Scientist: The target is a WYL domain-containing protein from Paenibacillaceae: MQKYIGKDVQLIYVDRKGNVSIRNVRVLVTGDQRFLAYCYEAKAVRTFNRSGVVDIELVSSKPLHGSALSSYSNSV

The starting nanobody, numbered sequentially along its chain, is: QVQLVETGGGLVQPGGSLRLSCTASGFSSSYKSATWYRQAPGKQRELVAVIRIKDNETNYTDSVRGRFTISRDNTKNMVYLQMNSLKPEDTAVYYCNVFGDSSWGQGTQVTVSS

Predicted complex (target, then binder):
Amino acid sequence: MQKYIGKDVQLIYVDRKGNVSIRNVRVLVTGDQRFLAYCYEAKAVRTFNRSGVVDIELVSSKPLHGSALSSYSNSV
Amino acid sequence: QVQLVETGGGLVQPGGSLRLSCTASGFSSSYKSATWYRQAPGKQRELVAVIRIKDNETNYTDSVRGRFTISRDNTKNMVYLQMNSLKPEDTAVYYCNVFGDSSWGQGTQVTVSS
Repeated sequence: MQKYIGKDVQLIYVDRKGNVSIRNVRVLVTGDQRFLAYCYEAKAVRTFNRSGVVDIELVSSKPLHGSALSSYSNSV
Repeated sequence: QVQLVETGGGLVQPGGSLRLSCTASGFSSSYKSATWYRQAPGKQRELVAVIRIKDNETNYTDSVRGRFTISRDNTKNMVYLQMNSLKPEDTAVYYCNVFGDSSWGQGTQVTVSS
């Protein structure tokens, strides 16, 4: 997690209810069990459990499909 | 560039079953997770199920847990979605993908109607 501080990443994330989703975040601060990140979907800083992260990928500055632009791509 | 082909969709009655298949080519062995998404008319594409390649751990969205099962072939070229107890709200185009890849196939239509 520390290598992602200050970077935009896409997560496969499982919440406390066991629901899986895709999260687009900017990692801000990392701890042992949790991390703080700006969540683009929520437009807010949120705390995430490290144990809820199933997979993680860096988001390049250019990719369209893994970001909030998916609704825009319907026209192209 | 990854190429994805989804098959197995169709028209079924509520309570029915379908098995979707995904053939992926052109991907490297470096991808870590395979995914199924769905998109209903007028809605955004949503994640449905994921399988992590290293340990075959599976995770589902709440609306399908207990009814859908994601699996893969040992060769890593095939990913499946077994859909049981289908409901009208499961009607959508279903897409497979490898996590982190920007390519999408045409999807396979699943229609659940009485």

Colleague: All structures and binding effects here are computed estimates that only experiments could confirm.

Scientist: What do R52V in the nanobody's CDR2 and G100H in CDR3 do?

Colleague: Predicted affinity falls sharply, and no reliable pose emerges. Arg52 packs against target Val54 and hydrogen-bonds to its backbone, a bond valine's side chain cannot make. Histidine adds bulk where Gly100 grazes target Glu57. Either could be responsible.

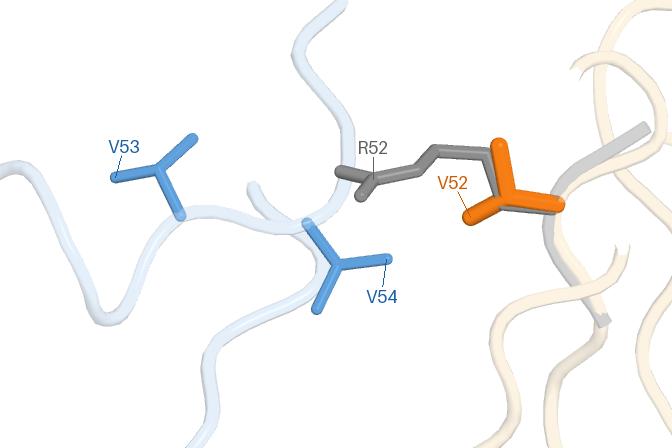
R52V near target Val53 and Val54, with the old side chain gray, the new one orange and target residues blue. Throughout, dashed lines are the polar contacts of just the one model drawn; a bond that most other predictions lack is treated as absent in the text.

Scientist: What about Y31R in CDR1 with D101S in CDR3?

Colleague: Predicted binding is improved, and this becomes the template we build on. Tyr31 has no stable contact, whereas arginine just reaches target Asp55. Position 101 makes none either way. Both mutations make the binder more positive, which may suit target Asp55 and Glu57.

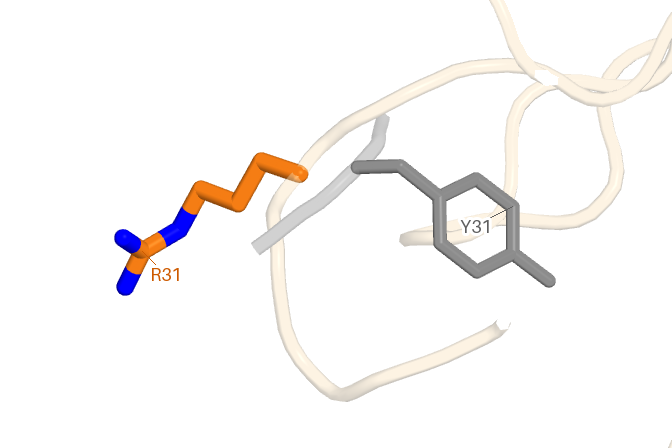
Close-up of Y31R.

Scientist: And R31N with K32P, both in CDR1?

Colleague: The modelled interface deteriorates badly. Asn31 brushes target Asp55 as arginine does, but proline gives up the template's salt bridge from Lys32 to target Glu57. Lost charge and a constrained loop are both plausible causes.

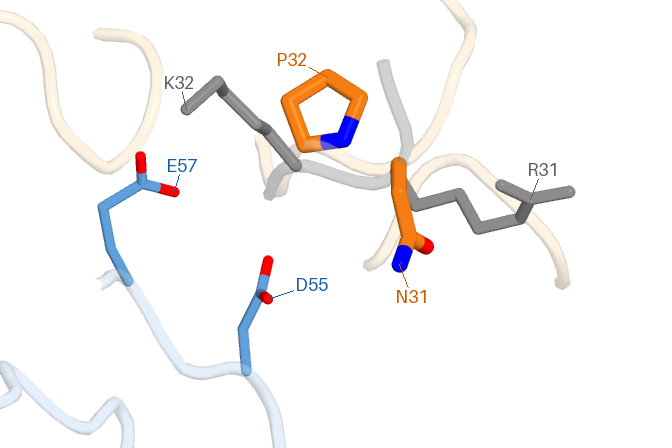
K32P and R31N with target Asp55 and Glu57.

Scientist: How do the CDR3 mutations F99Y and S101N fare?

Colleague: They are far inferior by the score, with no dependable pose. Phe99 lies against target Gln10, Leu11, Ile12, Ile22, Asp55, Ile56 and Glu57. A hydroxyl may fit poorly in that partly hydrophobic patch, though Asn101, replacing a serine with no stable contact, could also matter.

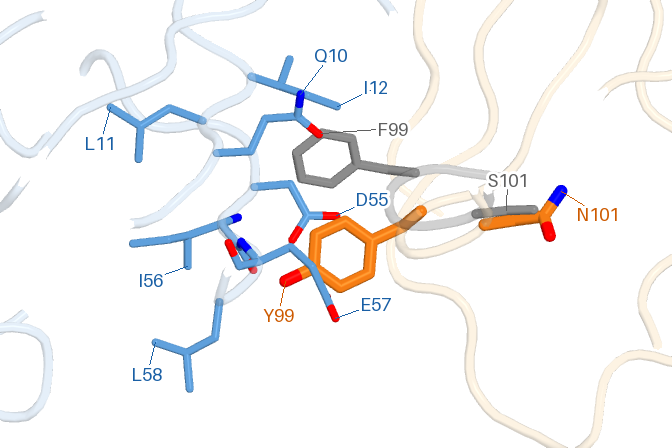
F99Y and S101N with target Gln10 to Ile12 and Asp55 to Leu58.

Scientist: What happens with V50L and R52F in CDR2?

Colleague: Predicted binding is greatly reduced, and the binder's placement becomes uncertain. Val50 rests on target Ile12, where leucine may be too large. Phenylalanine also cannot reproduce Arg52's hydrogen bond to target Val54.

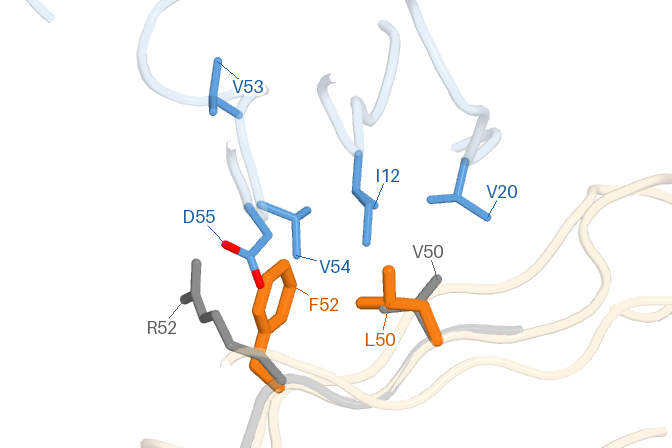
R52F and V50L with target Ile12, Val20 and Val53 to Asp55.

Scientist: Suppose we combine V50T and F99M?

Colleague: Predicted affinity falls. Thr50 still meets target Ile12, but brings a polar group to it. Met99 keeps most of the ring's contacts and loses target Ile22, which the binder's Tyr37 picks up. A flexible chain may fill this surface less well.

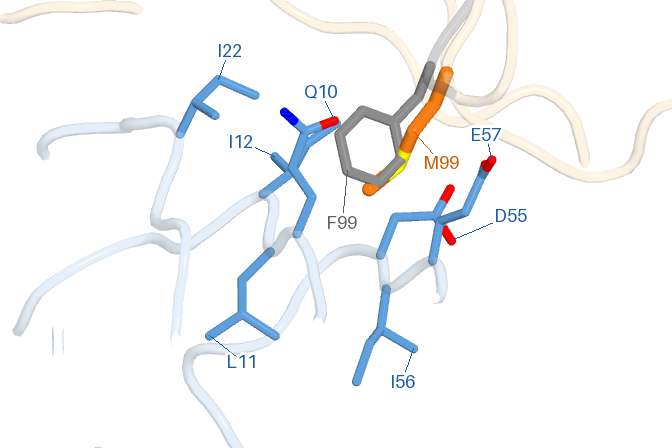
F99M with target Gln10 to Ile12, Ile22 and Asp55 to Glu57.

Scientist: And S33D in CDR1 alongside F99Y?

Colleague: The pair is far inferior by the score and yields no trustworthy pose. Ser33 hydrogen-bonds to target Asp55 through both backbone and side chain, so aspartate would bring like charges together. Tyrosine's hydroxyl at 99 is again a suspect.

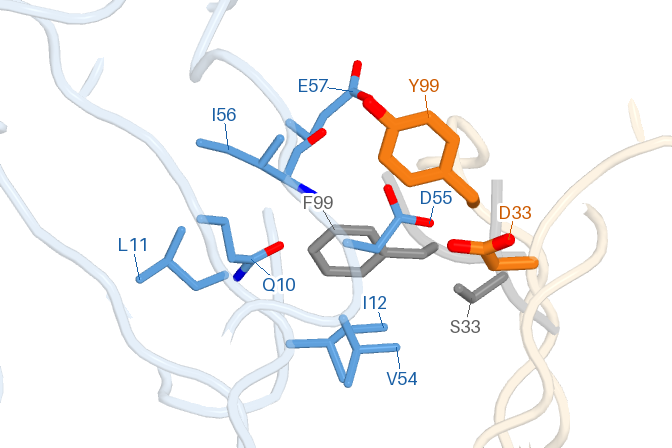
F99Y and S33D with target Gln10 to Ile12 and Val54 to Glu57.

Scientist: What comes of N59I in CDR2 with G100T?

Colleague: The modelled interface deteriorates severely, leaving no clear pose. Asn59 packs on target Val14 and Val20, so isoleucine looks chemically reasonable, but its shape may not fit. Threonine might instead restrict a backbone turn that Gly100 allows.

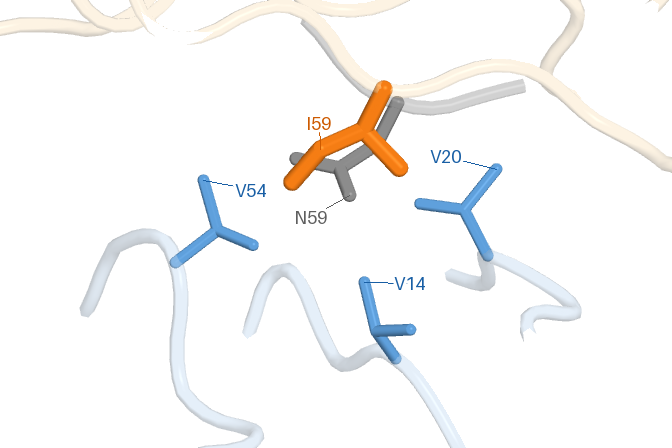
N59I with target Val14, Val20 and Val54.

Scientist: How about G100V and S101T?

Colleague: Predicted affinity drops steeply, again without a reliable pose. The original residues hardly engage the target, so contacts explain little. Branched side chains might distort CDR3 beside Phe99.

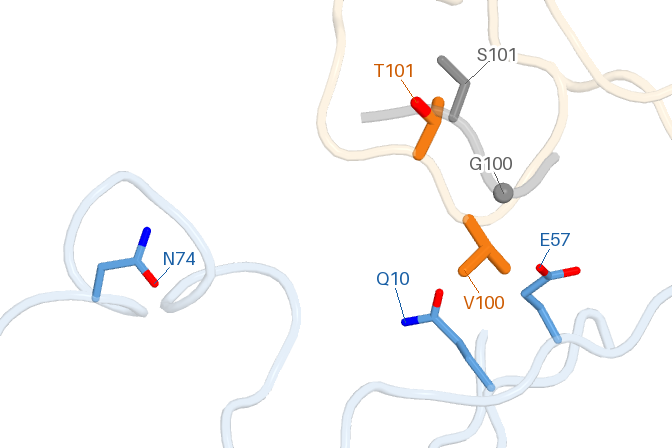
G100V and S101T with target Gln10, Glu57 and Asn74.

Scientist: What do R31D and S33T do together?

Colleague: Predicted binding is essentially unchanged, so the template stays. Asp31 only skims target Asp55, like arginine. Thr33 loses the backbone hydrogen bond to Asp55, keeps the side-chain one and adds packing on target Ile12. A gain there might offset the charge reversal.

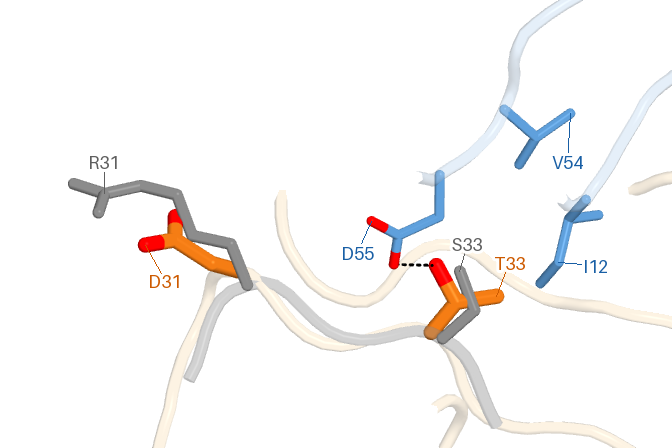
S33T and R31D with target Ile12, Val54 and Asp55.

Scientist: And S33T with I53L in CDR2?

Colleague: The modelled interface improves, giving a new template. Thr33 again bonds to target Asp55 and reaches Ile12, plausibly through its added methyl. Position 53 makes no lasting contact before or after. Elsewhere, the binder's Arg31 gains a salt bridge with target Glu57, Val50 meets target Val20, and Arg65 hydrogen-bonds to target Asn19. Arg52 lets go of target Val54, so that contact appears dispensable.

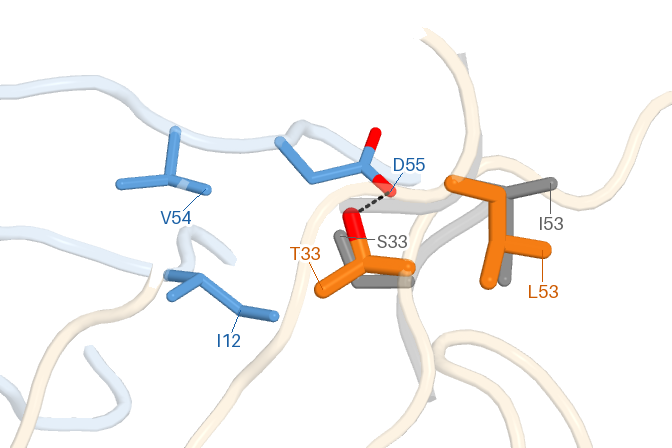
S33T and I53L with target Ile12, Val54 and Asp55.

Scientist: What about K32R with F99M?

Colleague: Predicted binding is reduced. Where Lys32 only packs on target Asp55, arginine adds a salt bridge and a hydrogen bond to target Ile56's backbone. But Met99 loses target Leu11 and Ile22, and the Arg31 bridge and Arg65 bond to Asn19 disappear. Tyr37 reaching Ile22 and Arg52 rejoining Val54 apparently do not compensate.

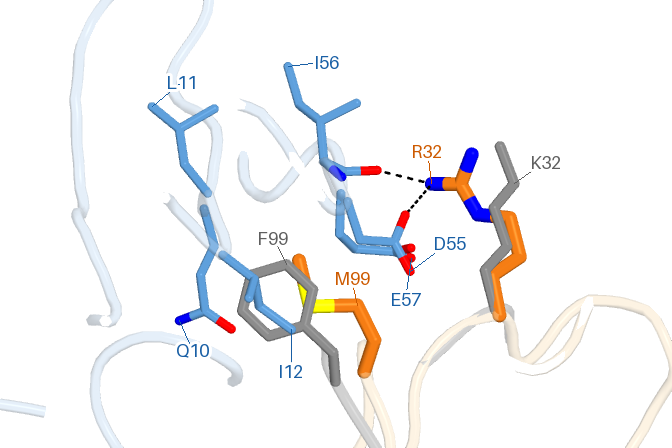
F99M and K32R with target Gln10 to Ile12 and Asp55 to Glu57.

Scientist: How do N56G and T58P in CDR2 compare?

Colleague: This design is superior by the score and becomes the template. Neither position holds a contact before or after, and Arg65 loses its bond to target Asn19, so contacts do not explain the gain. Glycine and proline may favor a suitable loop shape.

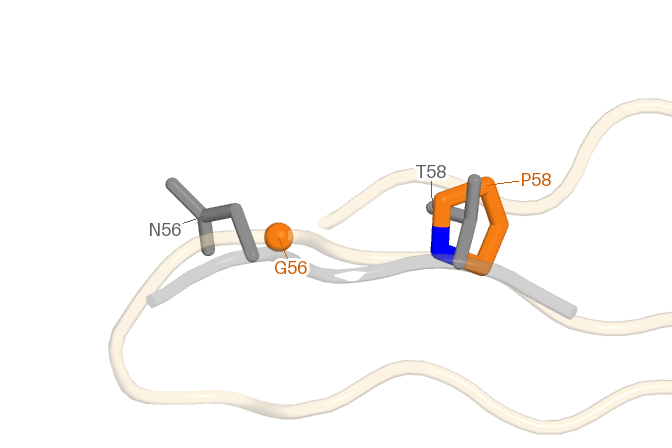
Close-up of N56G and T58P.

Scientist: What follows from F99L and S101H?

Colleague: Predicted affinity falls a long way. Leu99 misses target Leu11 and Ile22, while His101, like serine, finds no steady partner. The pose shifts, breaking the backbone hydrogen bonds from binder Tyr60 to target Val20 and binder Asp62 to target Asn19. The ring may help position the whole nanobody.

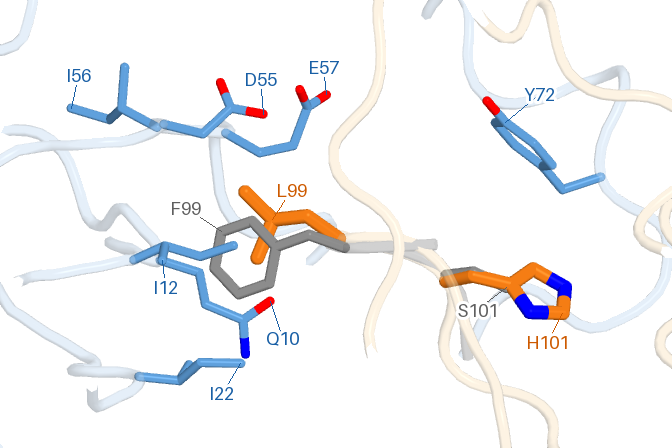
F99L and S101H with target Gln10, Ile12, Ile22, Asp55 to Glu57 and Tyr72.

Scientist: And T33Q with N59L?

Colleague: Predicted binding is much reduced, with no convincing pose. Glutamine may be too long for Thr33's place against target Ile12 and Asp55. Leucine, like isoleucine earlier, may fit target Val14 and Val20 less well than Asn59 does.

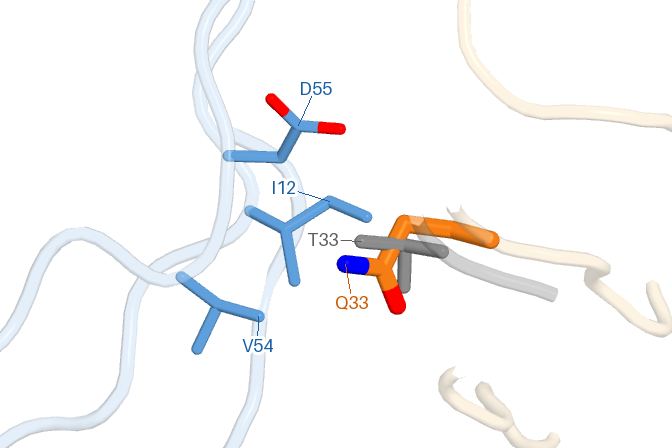
T33Q with target Ile12, Val54 and Asp55.

Scientist: What about R31N with N97I in CDR3?

Colleague: The modelled interface deteriorates. Asn31 forfeits arginine's salt bridge with target Glu57 and makes no replacement contact. That is a likely cost, although position 97, without stable target contact in either form, could act indirectly.

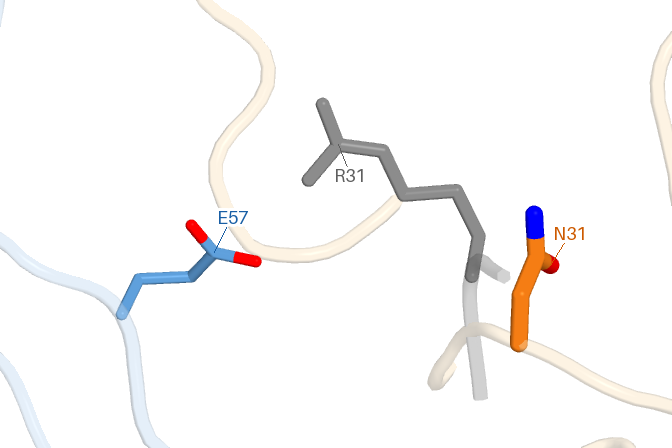
R31N with target Glu57.

Scientist: How does T35D in CDR1 fare with S101Y?

Colleague: The design is far inferior by the score, and its pose is unresolved. Thr35 lightly touches target Ile12, so aspartate would put a charge beside a hydrophobic residue. Tyrosine adds bulk where Ser101 has no steady contact, and the effects cannot be separated.

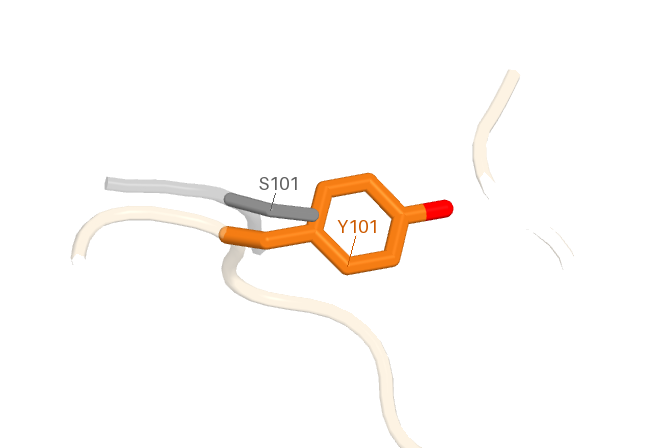
Close-up of S101Y.

Scientist: Which design is best overall?

Colleague: The template carrying Y31R, S33T, I53L, N56G, T58P and D101S is far superior to the start by the score, with a confidently modelled interface. Its sequence is: QVQLVETGGGLVQPGGSLRLSCTASGFSSSRKTATWYRQAPGKQRELVAVIRLKDGEPNYTDSVRGRFTISRDNTKNMVYLQMNSLKPEDTAVYYCNVFGSSSWGQGTQVTVSS

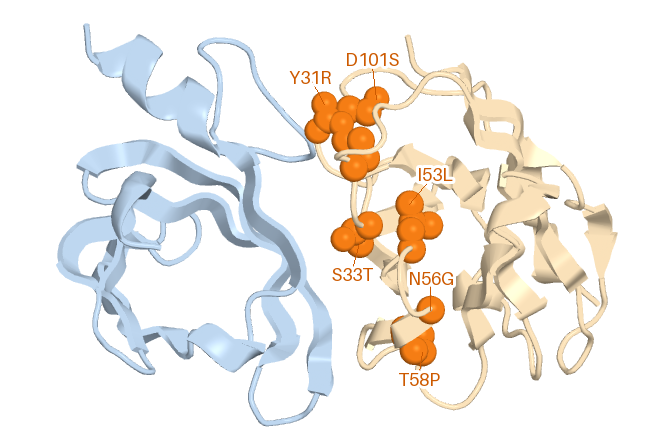
The final complex, with the target pale blue, the binder pale orange and side chains that differ from the start as orange spheres.

Scientist: So what does this target want from a binder?

Colleague: The predictions favor phenylalanine at binder position 99, covering target Gln10 to Ile12, Ile22 and Asp55 to Glu57. They favor a small hydroxyl side chain at 33, with threonine reaching both Asp55 and Ile12, and arginine at 31 to pair with Glu57. Compact Val50 and Asn59 cover target Ile12, Val14 and Val20.

The framework matters too, though no mutation probes these contacts. Tyr37, Leu47 and Thr61 pack along target Val20 to Ile22, while Tyr60, Asp62 and Arg65 hydrogen-bond to the stretch from Gly18 to Val20.

The predictions discourage replacing Phe99 or Gly100, acidic residues at 33 or 35, proline at 32, and larger hydrophobic residues at 50 or 59. Because every design changes a pair of residues, each single-position preference remains an inference.